The target is the transcription and mRNA export factor ENY2 from flowering plants.

Target sequence: MKTSINRPPTPDAEEDQDHQPTLQEIINIKMIESGEKERLKELLRERLIECGWRDEMKALCRAFARKKGRNNVTVDDLVQVITPKGRASVPDSVKAELLQRIRTFLTSVSI

Starting minibinder: DEKEEEKIFKKEEKKLNKKLKKPIAKLLKKARKKGGDGDDDDALVDGMDDVIDIFQDHLIFLLIFSLVLEIIKRIEKKQ

A model of the two together, with the target as the first chain:
């Protein structure tokens, strides 16, 4: 009888505490099931187009590749350039709008 | 709680980096082969849309995750 089997992830972590999925997990599932996550994605896409975020990211990539030389740029270079700028460029007004939309959704599902 | 949040952020950043590698490699390959087109709406632009879409999905996950945590913290603080 060799051990090592076990990994029925079924209810694994939840069983510990008797219960249950965390509030974060419940909310995530409810957003996915209701389609709200898709609607938030569409909203963010629209706002990022309106504020020029997508164009700014395109310009950043072109400028970096041109500055370093297209033959000298690696994939890791671009990833390191894009990641911090993309996060920093989301306007606070967009974040506030998302927050309000999430709060409204949570009220509607009685969380 | 904060430790779990940081762990999730790091994990998602690693996933993002992995997802971006192929589209960025494709973008760089097209930029190197391009015949000096000078125009910014070539295949280069098409490849950038894919990269930006992947990053947008990542931002959506992180923003929703952070905002939900903020709301949960307010609920717990009021109680």
């Amino acid at each position: 009888m060799k051990t090592s089997i076990n990994r029925p992830p079924t209810p694994d972590a939840e069983e510990d505490q008797d219960h249950q999925p965390t509030l974060q997990e419940i909310i995530n599932i409810k957003m996915i099931e209701s389609g709200e996550k898709e609607r938030l994605k569409e909203l963010l896409r629209e706002r990022l187009i309106e504020c020029g975020w997508r164009d700014e990211m395109k310009a950043l990539c072109r400028a970096f590749a041109r500055k370093k030389g297209r033959n000298n740029v690696t994939v890791d270079d671009l990833v390191q350039v894009i990641t911090p700028k993309g996060r920093a460029s989301v306007p606070d007004s967009v974040k506030a709008e998302l927050l309000q939309r999430i709060r409204t959704f949570l009220t509607s599902v009685s969380i | 709680d904060e430790k779990e949040e940081e762990k999730i952020f790091k994990k998602e950043e690693k996933k993002l980096n992995k997802k971006l590698k192929k589209p960025i490699a494709k973008l760089l390959k097209k930029a190197r082969k391009k015949g000096g087109d000078g125009d910014d709406d070539d295949a280069l632009v098409d490849g950038m849309d894919d990269v930006i879409d992947i990053f947008q999905d990542h931002l959506i996950f992180l923003l929703i995750f952070s905002l939900v945590l903020e709301i949960i913290k307010r609920i717990e603080k009021k109680q």

All structures and binding outcomes here are computed predictions, not measurements.

Q: The starting binder is our first reference. Its D57 has no steady partner, and its I64 lies against the target's L40. Is a design with D57S+I64M likely to gain or lose affinity?

A: Likely to lose it, so the reference stays. S57 finds no partner, while M64 keeps target L40 and adds K37. Flexible methionine may fit less snugly, but the contacts don't explain the loss.

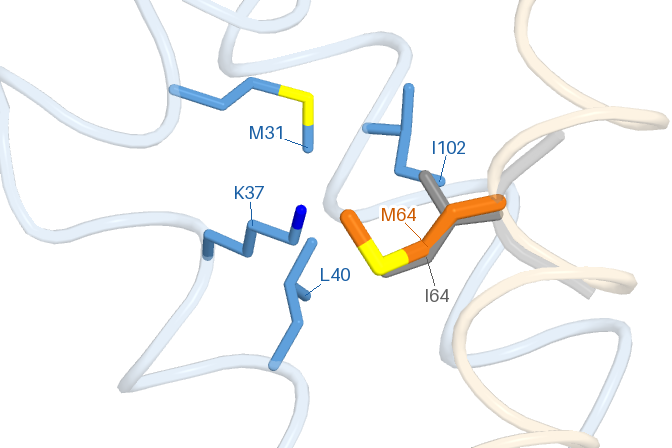
I64M, with the old side chain gray, the new one orange, and target M31, K37, L40 and I102 blue. Only one of the repeated predictions is pictured each time, with dashes for its possible hydrogen bonds; some don't hold up in repeat predictions, and the text doesn't count them.

Q: Binder D57 is unpaired, and I72 touches target L23, Q24 and I27. Would D57E+I72T be expected to raise or lower binding?

A: Raise it, most likely, and this becomes the reference. E57 forms a salt bridge with target R45, while the smaller T72 keeps only L23. The charge pair may help, though either edit could be responsible.

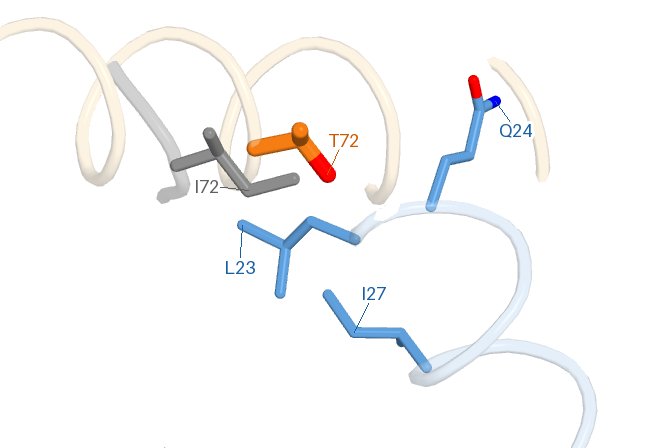
I72T beside target L23, Q24 and I27.

Q: Binder K21 grazes target V75, and L63 rests on target L44 and V90. After K21N+L63F, is the binder predicted to hold on more or less avidly?

A: Apparently neither, so both edits are dropped. N21 still grazes target V75, and F63 adds target R87, K95 and L98. Touching more residues need not mean fitting better.

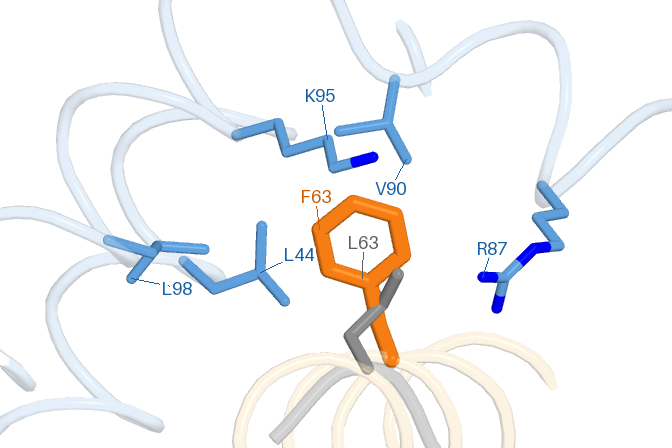
L63F among target L44, R87, V90, K95 and L98.

Q: In the binder's first helix, E13 brushes target Q80, and I24 meets target V75 and L78. Is the predicted effect of E13G+I24L on affinity positive, negative or null?

A: Null, and the reference stands. G13 gives up a marginal contact, and L24 keeps both partners, probably because it is similarly sized and equally greasy.

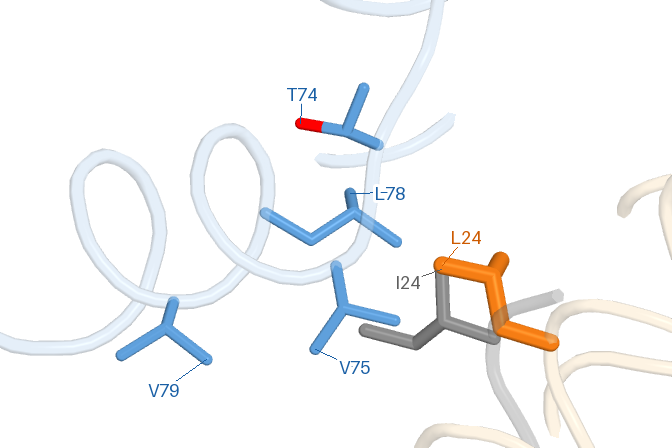
I24L near target T74, V75, L78 and V79.

Q: Binder R32 hydrogen-bonds to the target backbone at R70, N71 and V73, and M48 lies on target K58 and C61. Weaker or stronger in prediction: the binder with R32K+M48L?

A: Neither, so nothing is kept. L48 preserves methionine's contacts. K32 still touches target N71 but loses the hydrogen bonds, which suggests they contribute little.

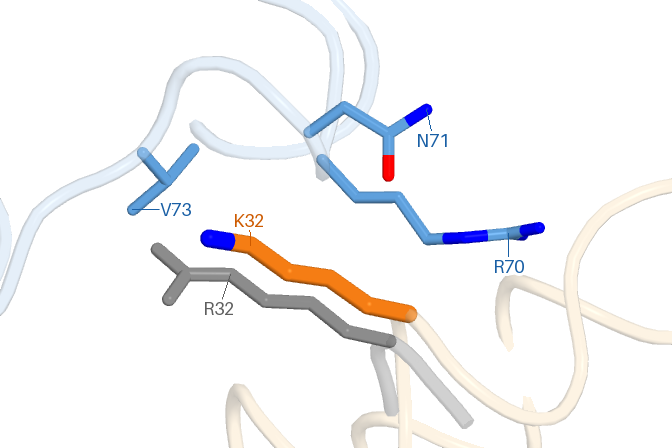
R32K beside target R70, N71 and V73.

Q: Binder I60 nestles against target K41, L44 and R45, and F65 touches target Q24. A basic question: what is I60Y+F65L predicted to do to affinity?

A: Reduce it, so we keep the reference. Y60 contacts target K37, L40 and K41, leaving L44 and R45, and L65 has no steady partner. Binder E57 also loses its salt bridge. Tyrosine may be too bulky here, though the lost phenylalanine contact could matter too.

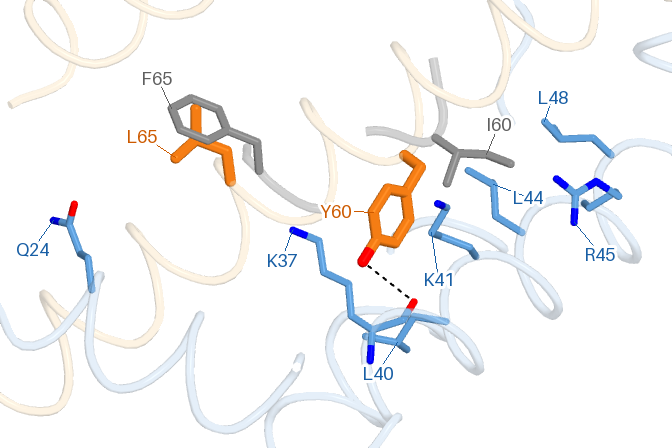
I60Y+F65L with target Q24, K37, L40, K41, L44 and R45.

Q: Binder L59 sits against target W53, R87 and V90, and I71 against target L99, I102, R103 and L106. Is the L59A+I71Y design likely to gain or lose affinity?

A: Likely to lose a great deal, and it is discarded. A59 reaches nothing steadily. Y71 hydrogen-bonds to the backbone of target I111 but abandons L99 and I102. Thinner hydrophobic packing at both sites is the probable cause.

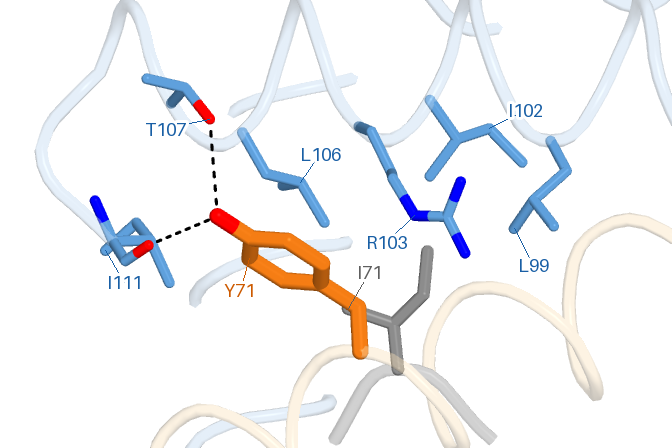
I71Y near target L99, I102, R103, L106 and I111.

Q: Binder F9 leans on target R87, and V45 skims target R62. Would we expect F9R+V45I to raise or lower binding?

A: Neither; binding likely holds, and so does the reference. R9 loses the contact, and I45 still only skims its neighbour. Both positions seem peripheral in this design.

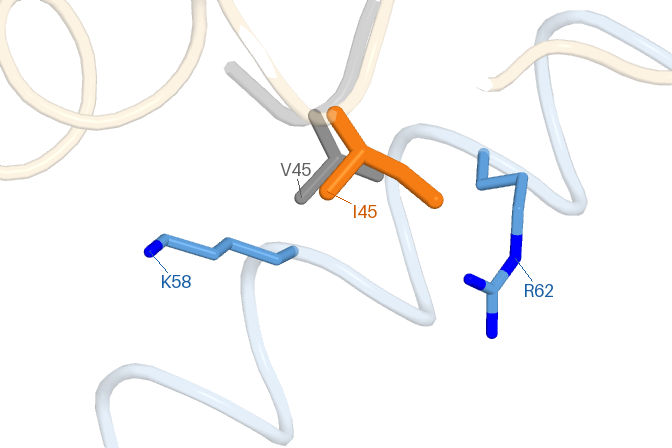
V45I beside target K58 and R62.

Q: Binder I71 covers target L99, I102, R103 and L106, while E76 hardly reaches target L23. With I71L+E76Q, does the modelled binder grip more or less avidly?

A: About the same, it seems, so neither edit is adopted. L71 retains all those partners, and Q76 remains marginal. Unlike tyrosine, leucine apparently matches this hydrophobic patch.

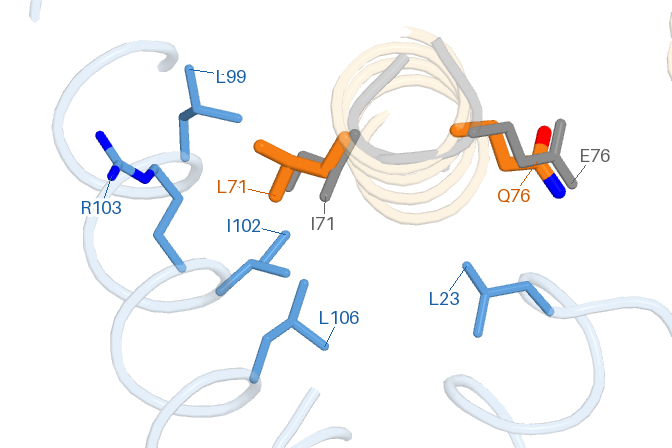
I71L+E76Q with target L23, L99, I102, R103 and L106.

Q: Binder D49 forms salt bridges with target R54 and K58, and L63 touches target L44 and V90. Is the computed effect of D49Q+L63V positive, negative or null?

A: Null, leaving the reference in place. Q49 hydrogen-bonds to target R54, perhaps partly replacing the charge pairs. V63 keeps only target L44, so bulk at 63 looks dispensable.

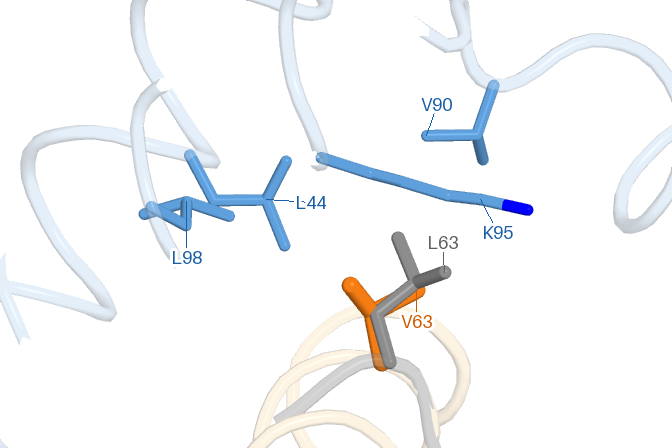
L63V near target L44, V90, K95 and L98.

Q: Binder R32 bonds to the target backbone at R70, N71 and V73, and E57 pairs with target R45. Weaker or stronger, as modelled: R32Q+E57D?

A: Neither, and the reference continues. Q32 keeps the bonds to target R70 and V73. D57 now bridges to target R45, which it did not do initially, so glutamate's extra length seems unnecessary.

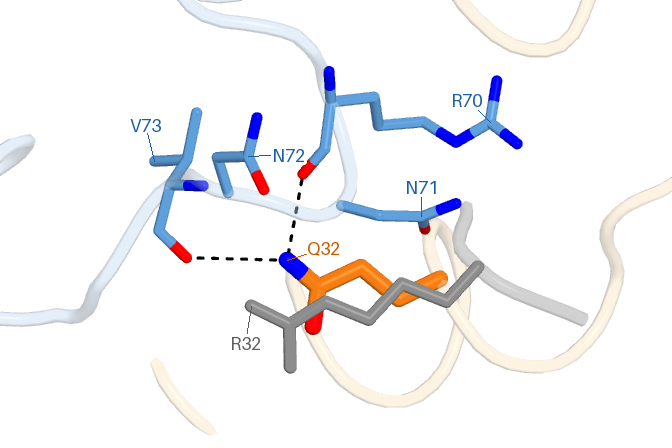
R32Q beside target R70, N71, N72 and V73.

Q: Binder L59 contacts target W53, R87 and V90, while E70 has no steady partner. What should we expect L59Q+E70Y to do to affinity?

A: Raise it, by prediction, giving a new reference. Q59 keeps leucine's partners and adds a hydrogen bond to the backbone of target R87, while Y70 settles on target L99. Unlike alanine, glutamine is long enough to fill its site, and tyrosine can cover hydrophobic surface. Either may account for the gain.

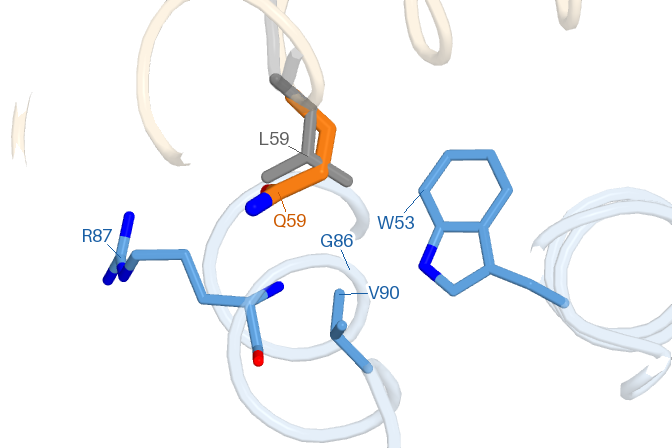
L59Q among target W53, G86, R87 and V90.

Q: Binder I24 rests on target V75 and L78, and I75 on target L23. Is affinity likely to rise or fall with I24T+I75Y?

A: Likely to fall, so both edits are set aside. The smaller, polar T24 loses target L78, and Y75 trades target L23 for I111. Each gives up contact with a leucine, which may explain the drop.

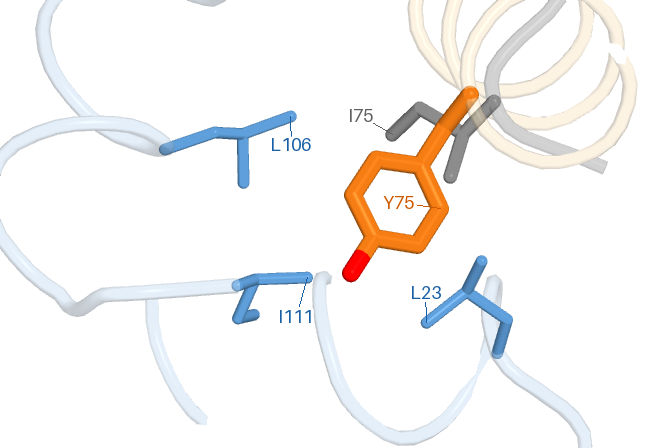
I75Y near target L23, L106 and I111.

Q: G35, in the binder's loop, has no steady contact, and L63 now touches target L44, K95 and L98. Would G35T+L63T be expected to raise or lower binding?

A: Raise it, most likely, and this design takes over as reference. T35 hydrogen-bonds to target R70, T63 keeps only L44, and binder E6 gains a salt bridge with target R87. Since valine at 63 kept the same lone contact without a gain, the loop edit is a plausible contributor, though it is never tested alone.

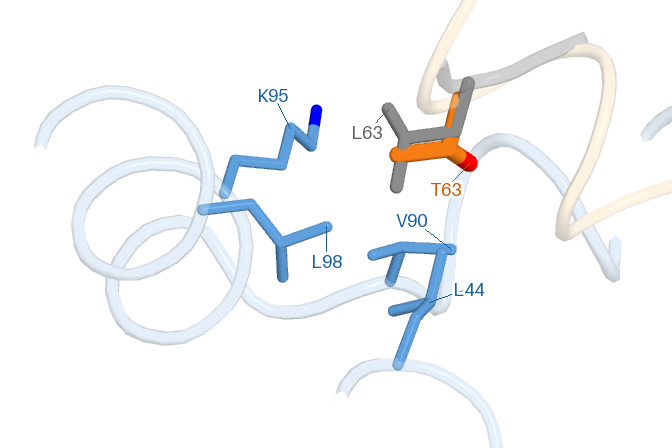
L63T near target L44, V90, K95 and L98.

Q: Binder K10 sits near the like-charged target R87, and I52 lies on target R54, M57 and K58. After K10R+I52T, is predicted binding more or less avid?

A: Apparently unchanged, so the reference remains. R10 has no steady contact, and T52 keeps target M57 and K58. Relief from repulsion might offset the lost packing, or both changes may be minor.

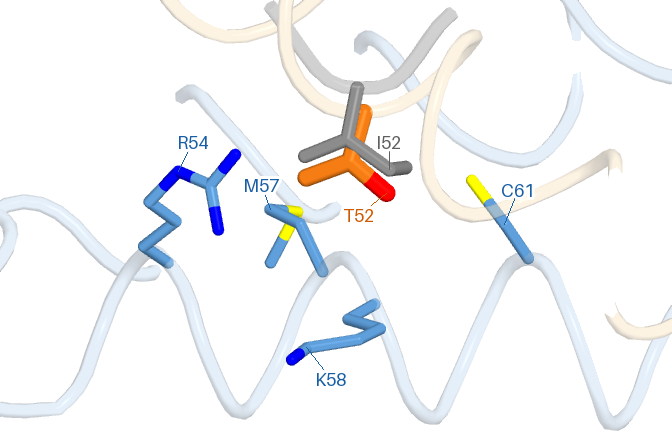
I52T beside target R54, M57, K58 and C61.

Q: Binder F55 presses against target L78, V79, I82 and T83, and I64 against target L40 and K41. Is the predicted effect of F55E+I64K positive, negative or null?

A: Strongly negative, and the edits are rejected. The binder shifts position: E55 touches target W53 and pairs with R87, while K64 moves to target I27 and M31. Putting charges into largely hydrophobic sites probably costs far more than a salt bridge repays.

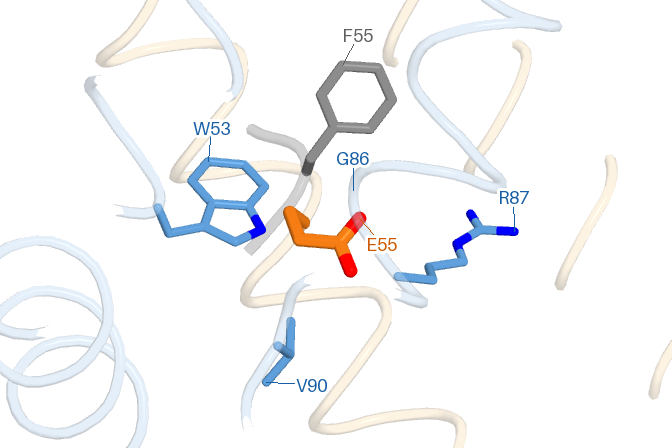
F55E with target W53, G86, R87 and V90, the old binder laid onto the new pose.

The best design carries D57E+L59Q+L63T+E70Y+I72T+G35T. It is predicted to bind far better than the start, with a confidently modelled interface.

Final sequence: DEKEEEKIFKKEEKKLNKKLKKPIAKLLKKARKKTGDGDDDDALVDGMDDVIDIFQEHQIFLTIFSLVLYITKRIEKKQ

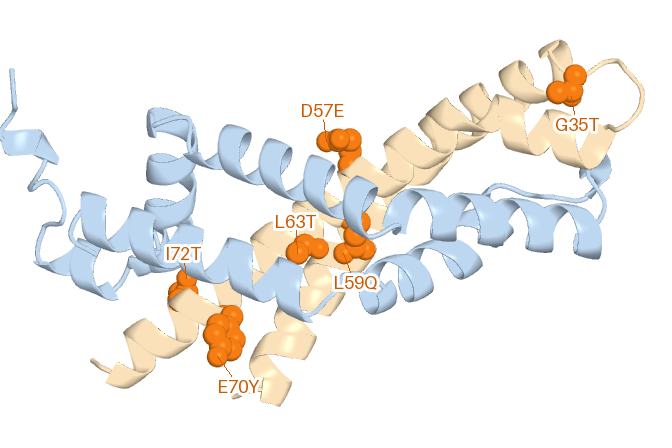
The final complex, with the target pale blue, the binder pale orange and the changed side chains as orange spheres.

What does ENY2 want from a binder? Allowing that every edit came with a partner, the predictions favor a hydrophobic face on the binder's second helix: phenylalanine at 55 against target L78, V79 and I82, isoleucines at 60 and 64 against target L44 and L40, and isoleucine or leucine at 71 against target L99, I102 and L106. Binder L67 and V68 extend that face, though neither is edited. Aliphatic side chains also appear preferred at binder positions 24 and 75.

Around this core, the favored binder has an acid at 57 for target R45, a side chain at 59 long enough to reach target W53 and V90, tyrosine at 70 over target L99, and a hydrogen-bonding threonine at 35 for target R70. Binder positions 32 and 63 are tolerant, and threonine suffices at 72. The predictions argue against charges at 55 and 64, tyrosine at 60, 71 or 75, and shrinking 24 or 59.